Designing an antibody Fv against a ribonuclease P protein

The starting design is an antibody Fv, a paired heavy and light variable domain, set against a largely helical face of the ribonuclease P protein component from Candidatus Saccharibacteria. Every structure and every verdict on binding here is computed, and none has been checked by experiment.

The target sequence: MLERRFRFHGQGGLRWLYRKGRSVSNQHMSLKYSRNASRVHSRFTVVVTKKVYKAAAKRNRIRRRVYEIVRRHWQQIEAPYDIALTVRDPLALVMPPEELSQAVLGLLASARLLKNQQVEGGLK

The starting design: VH: EVQLQQSGPELVKPGASVKISCKASGYDFILYPMNWVKQSHGKNLEWIGLINPGDGDTRYNQKFKGKATLTVDKSSRTAYMELLSLTSEDSAVYYCAREHLWLTIFPVWGAGTTVTVSS VL: DIQMTQTTSSLSASLGDRVTISCRASQDIGNALHWYQQKPDGTVNLLIFYAVVLNSGVPSRFSGSGSGTDYSLTISNLEQEDIATYFCQQTRSLPYTFGGGTKLEIK

In silico complex, binder last:
């Protein structure tokens, strides 16, 4: 589970992000993101609305699945950004874990929110 | 576990048609689009089109409209491509490739079917 | 149609070398750029997707970079099993298109 200090708090930050942030989307998920130079670390939130599932338990299960993917790859995610990932497709509840992970990473990559992998000696 | 088994090589006459198959196993066939790719003489890859097995919806590269027809048989979990009015330019290796569930990437490919059009 | 150009059609290198293969799109493709490896027997493997994401089971010596129109695949510490032809592909828009391929050989 992603550490609490790397998650969004309050509606004000989310509202700013939705007004001023850049976005990348497909029919299943979307990202809203903005660089937040006042912070050292990125912040991440996962949004699942009642349109996807009325049952809160199902929505929370999707959120936990996505937060775990983000946690596992946290060191690869660019910083400092405020990032909101919205899941719109109910298949996120049951799809194979590897495919959900690839989908989340692919979306982050398309937003340029993943670091380029280091090649040996490449950054000196 | 996930496998795409393509039908064997085909030797056909100019002007004829050929229908090649791609049998899927190890996953829920109707959820994943199936793509077809032509490889001309060991080099160039060309995307032919895709089919959604769930509803039969297709998308074709304009270059292959009228040449290729994509179908599925849900009960046998098999995708088909029919090539019409064959010429020597249709001689190639043809691949089926399954998409990821949500991303447009091809993580699983068949071994290819060689079609040879002899005059 | 978006054209994908791999200007190097053939590349020869030694074991242990670092190799970089380039791919250029005729227009911005928004990192919808994927790399495939085709082994000499015809087997095709997805290596890298969305320019930078390493597919499961792919060795970490493979990496991808680039954005906009210019993309690269890098193989560090080249191994014998890396003998293959490497293709880039864009999926930003239909029709999906591939680069012409770069054949990698070991001296």
């Amino acid at each position: 589970m992603l550490e609490r200090r790397f998650r969004f708090h309050g509606q004000g930050g989310l509202r700013w992000l939705y007004r001023k942030g850049r976005s990348v989307s497909n029919q299943h998920m979307s990202l809203k993101y903005s660089r937040n130079a006042s912070r050292v670390h990125s912040r991440f939130t996962v949004v699942v609305t009642k349109k996807v599932y009325k049952a809160a338990a199902k929505r929370n299960r999707i959120r936990r699945r996505v937060y775990e993917i983000v946690r596992r790859h946290w060191q690869q995610i660019e910083a400092p950004y405020d990032i909101a990932l919205t899941v719109r497709d109910p298949l996120a509840l049951v799809m194979p874990p590897e495919e959900l992970s690839q989908a989340v990473l692919g979306l982050l990559a398309s937003a340029r929110l993943l670091k380029n992998q280091q090649v040996e000696g490449g950054l000196k | 576990e996930v496998q795409l088994q393509q039908s064997g090589p085909e030797l056909v006459k100019p002007g004829a048609s050929v229908k090649i198959s791609c049998k899927a196993s190890g996953y829920d066939f109707i959820l994943y689009p199936m793509n077809w790719v032509k490889q001309s003489h060991g080099k160039n890859l060309e995307w032919i089109g895709l089919i959604n097995p769930g509803d039969g919806d297709t998308r074709y590269n304009q270059k292959f409209k009228g040449k290729a027809t994509l179908t599925v048989d849900k009960s046998s979990r098999t995708a088909y491509m029919e090539l019409l009015s064959l010429t020597s330019e249709d001689s190639a290796v043809y691949y089926c490739a399954r998409e990821h569930l949500w991303l447009t990437i091809f993580p699983v490919w068949g071994a290819g079917t060689t079609v040879t059009v002899s005059s | 149609d978006i054209q994908m150009t791999q200007t190097t059609s053939s590349l020869s290198a030694s074991l242990g070398d670092r190799v970089t293969i380039s791919c250029r799109a005729s227009q911005d493709i928004g990192n919808a750029l994927h790399w495939y490896q085709q082994k000499p027997d015809g087997t095709v493997n997805l290596l890298i997707f969305y320019a930078v994401v390493l597919n499961s089971g792919v060795p970490s010596r493979f990496s991808g970079s680039g954005s906009g129109t210019d993309y690269s695949l890098t193989i560090s510490n080249l191994e014998q099993e890396d003998i293959a032809t490497y293709f880039c592909q864009q999926t930003r828009s239909l029709p999906y298109t591939f680069g012409g391929g770069t054949k990698l050989e070991i001296k």

Residues are numbered sequentially along each chain, without an antibody numbering scheme. The heavy-chain CDR-H3 loop lies at the centre of the interface, where Trp102 sits among target His28, Met29, Asp89, Leu91, Ala92, Met95 and Ala103. Target Glu99 forms a salt bridge with heavy-chain Arg98 and a hydrogen bond with heavy-chain Tyr32, while heavy-chain His100 bonds to its backbone and to target Gln102. The light-chain CDR-L2 loop runs alongside, touching target Leu105, Gly106, Ser110 and Leu114. Each candidate is compared with the parent sequence, meaning the best design so far.

Is predicted binding better after changing heavy-chain Glu99 to Lys, or not? Better, yes, and this becomes the parent sequence. Neither side chain at this CDR-H3 position holds a steady contact with the target. Nearby, the heavy-chain Leu101 backbone gains a hydrogen bond to target Glu99, and heavy-chain Trp102 gains one to target His28, although light-chain Asn31 and Tyr50 lose contacts. The effect seems indirect: a positive charge may settle the loop, or suit an acidic part of the target.

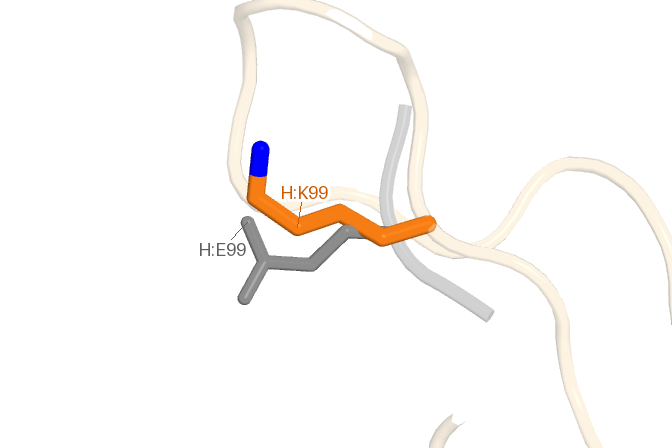
Heavy-chain Glu99 to Lys, with the old side chain gray and the new one orange; target residues are blue in these close-ups, but none is near enough to appear here. In every panel, a dashed line is a polar contact in that particular model; some don't hold up in repeat predictions, and the text doesn't count them.

Is the version with heavy-chain Leu101 to Phe a better predicted binder than the parent sequence? No, it is a far poorer one. Phe still lies against target Leu91 and Met95, but the backbone bond to target Glu99 goes, and neighbouring heavy-chain Trp102 loses touch with target Leu91. The bulkier ring probably nudges the loop out of place.

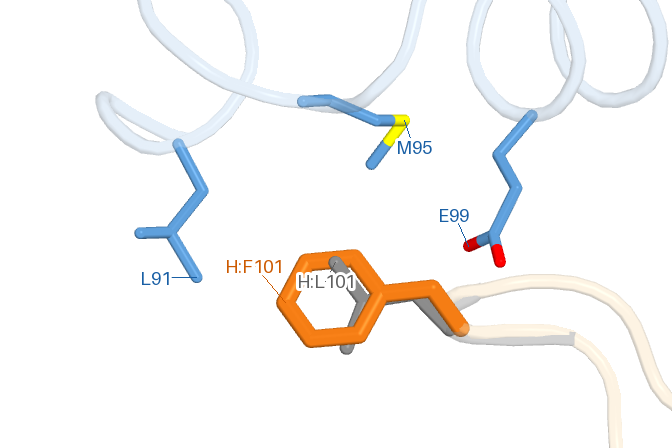
Heavy-chain Leu101 to Phe, with target Leu91, Met95 and Glu99.

Is binding predicted to be tighter or looser after light-chain Val52 to Ile? Neither, really, so the parent sequence stays. In CDR-L2, Val only grazes target Ala109, Leu114 and Asn116, whereas the longer Ile rests against Leu114. That extra nonpolar contact apparently counts for little alone.

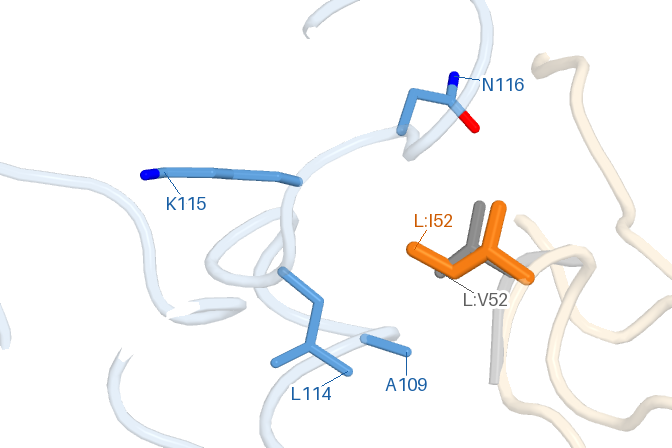
Light-chain Val52 to Ile, with target Ala109, Leu114, Lys115 and Asn116.

Does predicted binding improve with heavy-chain Leu103 to Ile and light-chain Tyr50 to Met together? No, it is about the same, and neither is kept. In CDR-H3, Ile retains target Gln102 but loses Ala103. In CDR-L2, Met retains target Gly106 and adds Ser110, while light-chain Ser76 picks up target Val119. Gains and losses may cancel.

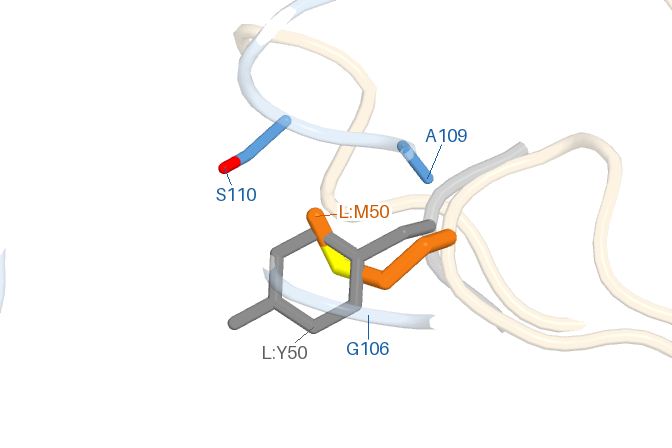
Light-chain Tyr50 to Met, with target Gly106, Ala109 and Ser110.

Does light-chain Ile29 to Val make a better predicted binder? No, it is on par with the parent sequence, which stays. This CDR-L1 position has no steady target contact with either side chain.

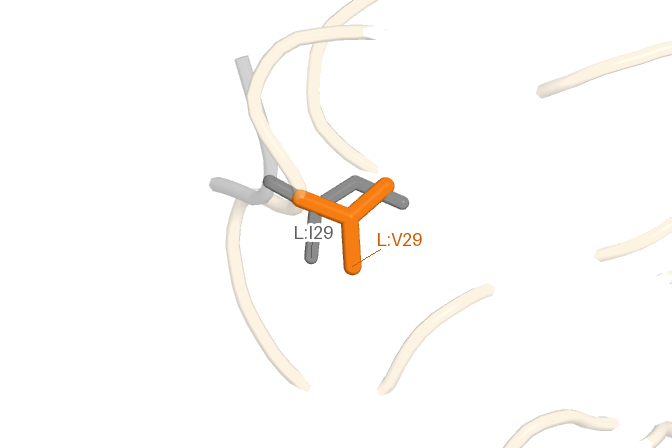
Light-chain Ile29 to Val, with no target residue close enough to draw.

Should we expect tighter or looser binding after heavy-chain Tyr32 to Trp plus light-chain Ser56 to Arg? Far looser, and the candidate cannot be placed on the target with confidence. In the parent sequence, Tyr32 in CDR-H1 leans on target Glu99 and hydrogen-bonds to it, while Ser56 in CDR-L2 just brushes target Glu98. Trp lacks the Tyr hydroxyl, and Arg needs much more room than Ser, however attractive a nearby acid looks. Either could be responsible.

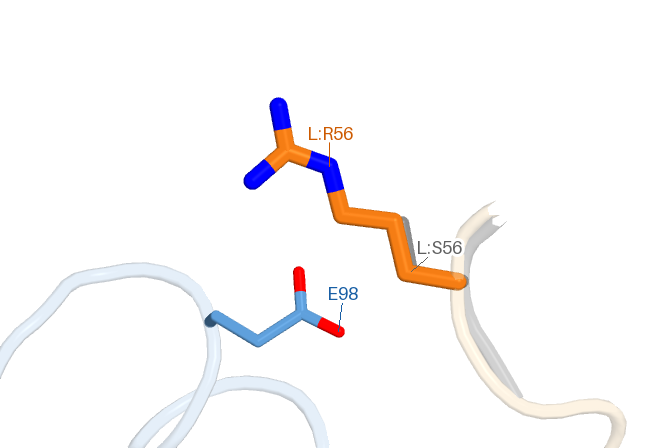
Light-chain Ser56 to Arg beside target Glu98, with the candidate laid onto the earlier design's pose.

Is modelled binding better with heavy-chain Leu101 to Phe and heavy-chain Trp102 to Tyr, or not? It is far worse, and no reliable pose emerges. In the parent sequence, Leu101 covers target Leu91 and Met95, and Trp102 fills the adjoining pocket, bonding to target His28 and Asp89. Since Phe101 is already very damaging alone, this says little about Tyr102.

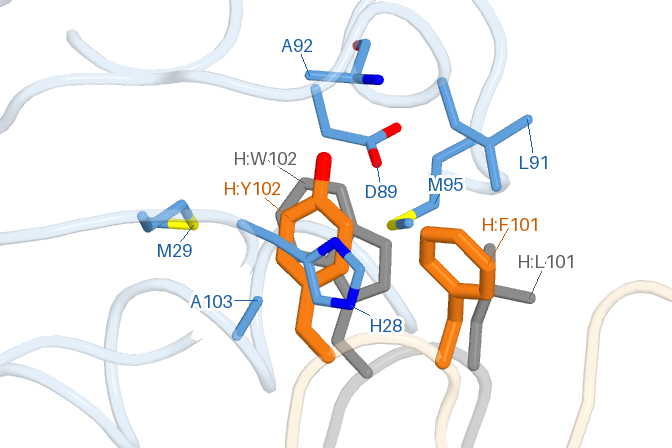
Heavy-chain Trp102 to Tyr and Leu101 to Phe, with target His28, Met29, Asp89, Leu91, Ala92, Met95 and Ala103.

Is the candidate with heavy-chain Leu101 to Asn predicted to outdo the parent sequence? No, it is a poorer binder. Asn keeps target Met95 but loses Leu91 and the backbone bond to Glu99. A polar amide is a poor partner for this greasy patch. Taken with the Phe result, this suggests the position needs both the nonpolar character and the shape of Leu.

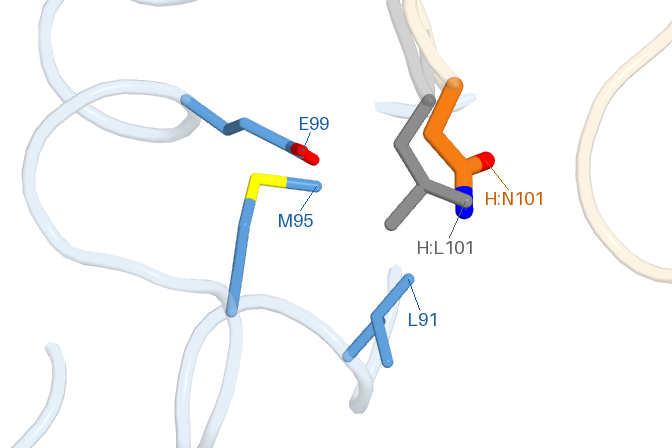
Heavy-chain Leu101 to Asn, with target Leu91, Met95 and Glu99.

Is predicted binding tighter or looser with heavy-chain Leu103 to Tyr and Pro107 to Tyr, plus light-chain Val53 to Ile and Ser56 to Arg? Far looser, with no trustworthy placement on the target. In the parent sequence, heavy-chain Leu103 lies against target Gln102 and Ala103, and heavy-chain Pro107 skims Gln102. Light-chain Val53 meets target Leu105, and light-chain Ser56 is at the fringe of target Glu98. Every substitution adds bulk, so crowding is plausible, but none can be singled out.

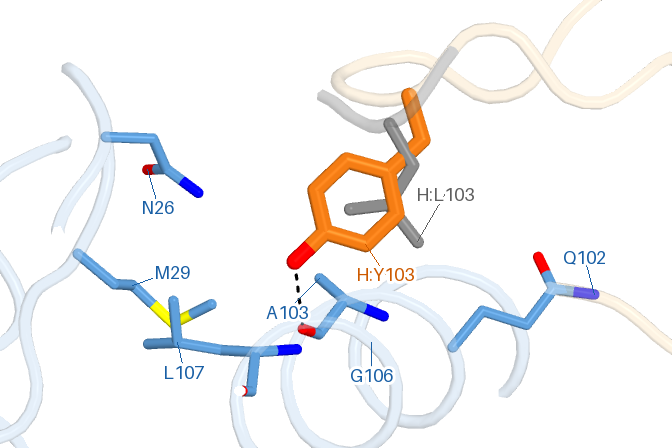
Heavy-chain Leu103 to Tyr, with target Asn26, Met29, Gln102, Ala103, Gly106 and Leu107.

Is predicted binding better after heavy-chain Trp102 to Phe together with light-chain Val52 to Ile? Yes, and both pass into the parent sequence. Phe touches the same pocket residues as Trp, though it cannot hydrogen-bond to target His28 or Asp89, and the heavy-chain Leu101 backbone bond also disappears. Ile now rests on target Ala109 and Leu114. Since Ile52 alone makes no clear difference, the gain probably comes from Phe or from the pairing. The pocket seems to value ring packing more than hydrogen bonds.

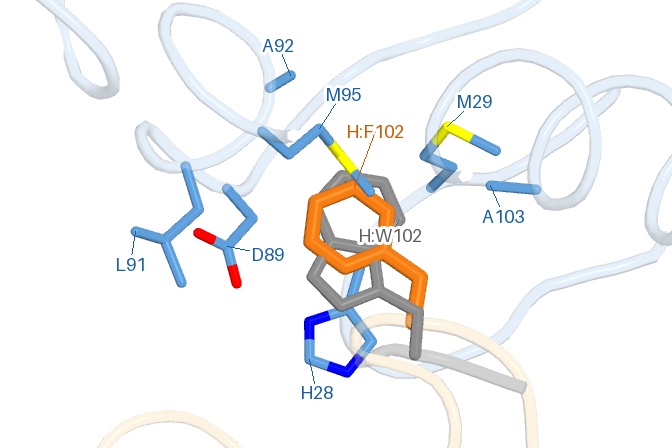
Heavy-chain Trp102 to Phe, with target His28, Met29, Asp89, Leu91, Ala92, Met95 and Ala103.

On this new parent sequence, does light-chain Ile29 to Val give a better predicted binder? No, the two are level, and the substitution is set aside. As before, neither side chain steadily touches the target.

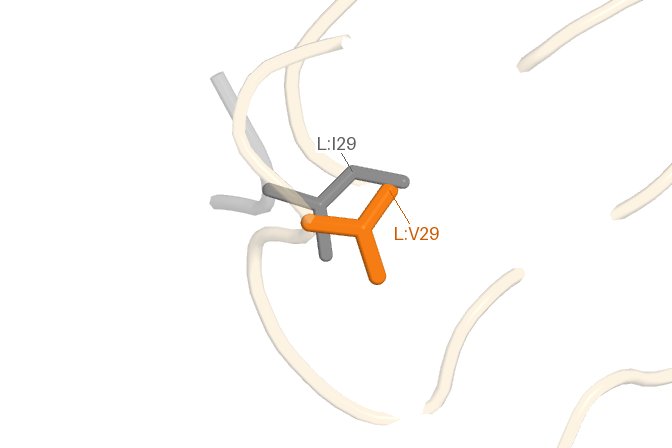
Light-chain Ile29 to Val on the updated parent sequence, with no target residue in range.

Is binding computed to be tighter or looser after light-chain Ile29 to Val, Ala51 to Val, Val53 to Ile and Arg92 to Gln? Tighter, and all four are carried forward. Only position 53 makes steady contact: Val touches target Leu105, while Ile also reaches Leu114 and Val119. Heavy-chain Leu101 regains its backbone bond, heavy-chain Leu103 gains target Gly106, and light-chain Tyr50 gains target Ala109, while light-chain Phe49 and Ile52 lose Gly106 and Ala109 respectively. Fuller nonpolar packing by Ile53 is a reasonable explanation, but the other substitutions could contribute by reshaping the loops.

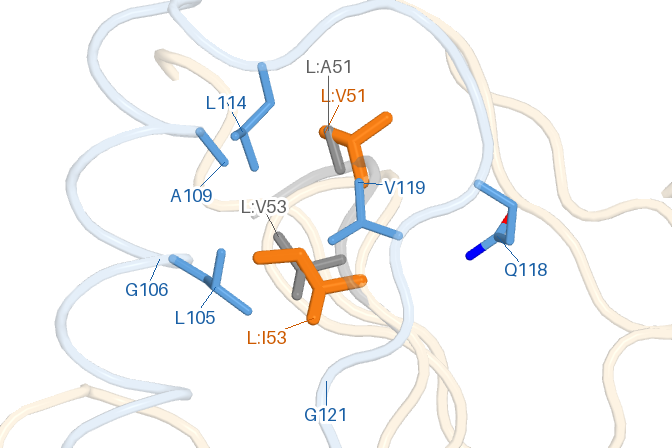
Light-chain Val53 to Ile and Ala51 to Val, with target Leu105, Gly106, Ala109, Leu114, Gln118, Val119 and Gly121.

Is predicted binding better or not with heavy-chain Asp28 to Val, Asp55 to Asn and Phe102 to Trp, plus light-chain Ile52 to Val? It is worse, so the parent sequence stays. Heavy-chain positions 28 and 55, in CDR-H1 and CDR-H2, make no steady contact before or after. Trp restores a hydrogen bond to target His28, but light-chain Val52 lacks the backbone bonds that Ile makes to target Gln118 and Val119. Light-chain Ile53 gains target Ala109, while heavy-chain Leu31, Leu101 and Leu103 each lose a contact. The result fits a preference for the Phe102 and Ile52 pairing without isolating it.

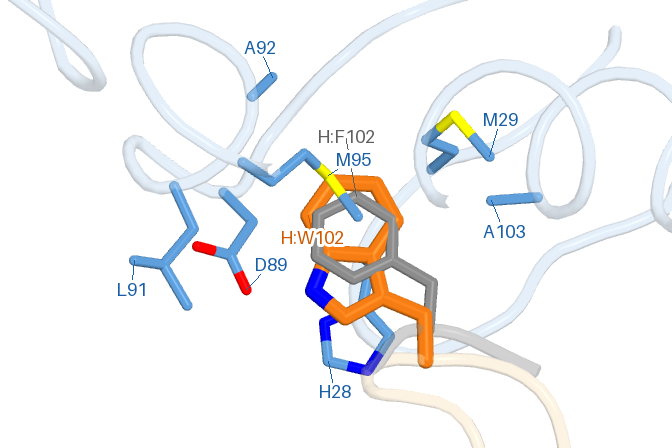
Heavy-chain Phe102 to Trp, with target His28, Met29, Asp89, Leu91, Ala92, Met95 and Ala103.

Is the version with heavy-chain Phe102 to Leu expected to bind better than the parent sequence? No, it is far poorer. Leu keeps target His28, Met95 and Ala103 but loses Met29, Asp89, Leu91 and Ala92, and heavy-chain Leu31 also parts from target Leu91. Being nonpolar is apparently not enough, as the pocket seems to need the breadth of an aromatic ring.

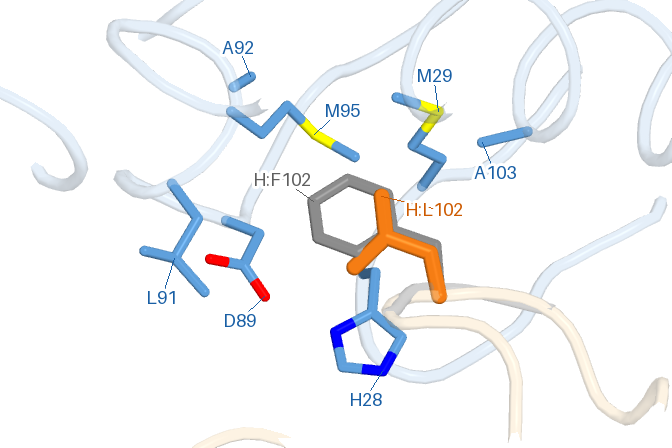
Heavy-chain Phe102 to Leu, with target His28, Met29, Asp89, Leu91, Ala92, Met95 and Ala103.

The best design overall carries heavy-chain Lys99 and Phe102 with light-chain Val29, Val51, Ile52, Ile53 and Gln92. It is predicted to bind far better than the starting design, with a confidently modelled interface.

Its sequence: VH: EVQLQQSGPELVKPGASVKISCKASGYDFILYPMNWVKQSHGKNLEWIGLINPGDGDTRYNQKFKGKATLTVDKSSRTAYMELLSLTSEDSAVYYCARKHLFLTIFPVWGAGTTVTVSS VL: DIQMTQTTSSLSASLGDRVTISCRASQDVGNALHWYQQKPDGTVNLLIFYVIILNSGVPSRFSGSGSGTDYSLTISNLEQEDIATYFCQQTQSLPYTFGGGTKLEIK

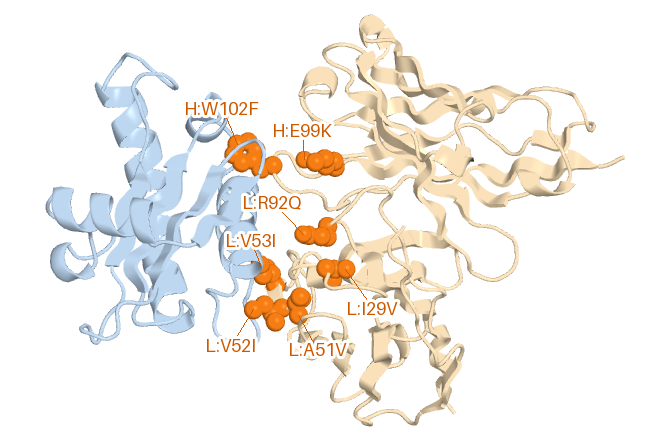
The final complex, with the target pale blue, the binder pale orange and the side chains that differ from the start as orange spheres.

For this target, the predictions favor an aromatic ring at heavy-chain position 102, most likely Phe, with Leu at heavy-chain 101 covering target Leu91 and Met95. They prefer Lys to Glu at heavy-chain 99, despite its lack of direct contact. The best design also keeps heavy-chain Tyr32, Arg98 and His100 as polar partners for target Glu99 and Gln102. On the light chain, it uses Ile52 and Ile53 to cover target Leu105, Leu114 and Val119, with backbone bonds from CDR-L2 to the target stretch from Gln118 to Gly121.

The predictions argue against Phe or Asn at heavy-chain 101 and Leu at heavy-chain 102. They also suggest caution with larger side chains at heavy-chain 32, 103 and 107 and with Arg at light-chain 56, though these fare badly only in combinations, where the individual blame is unknown.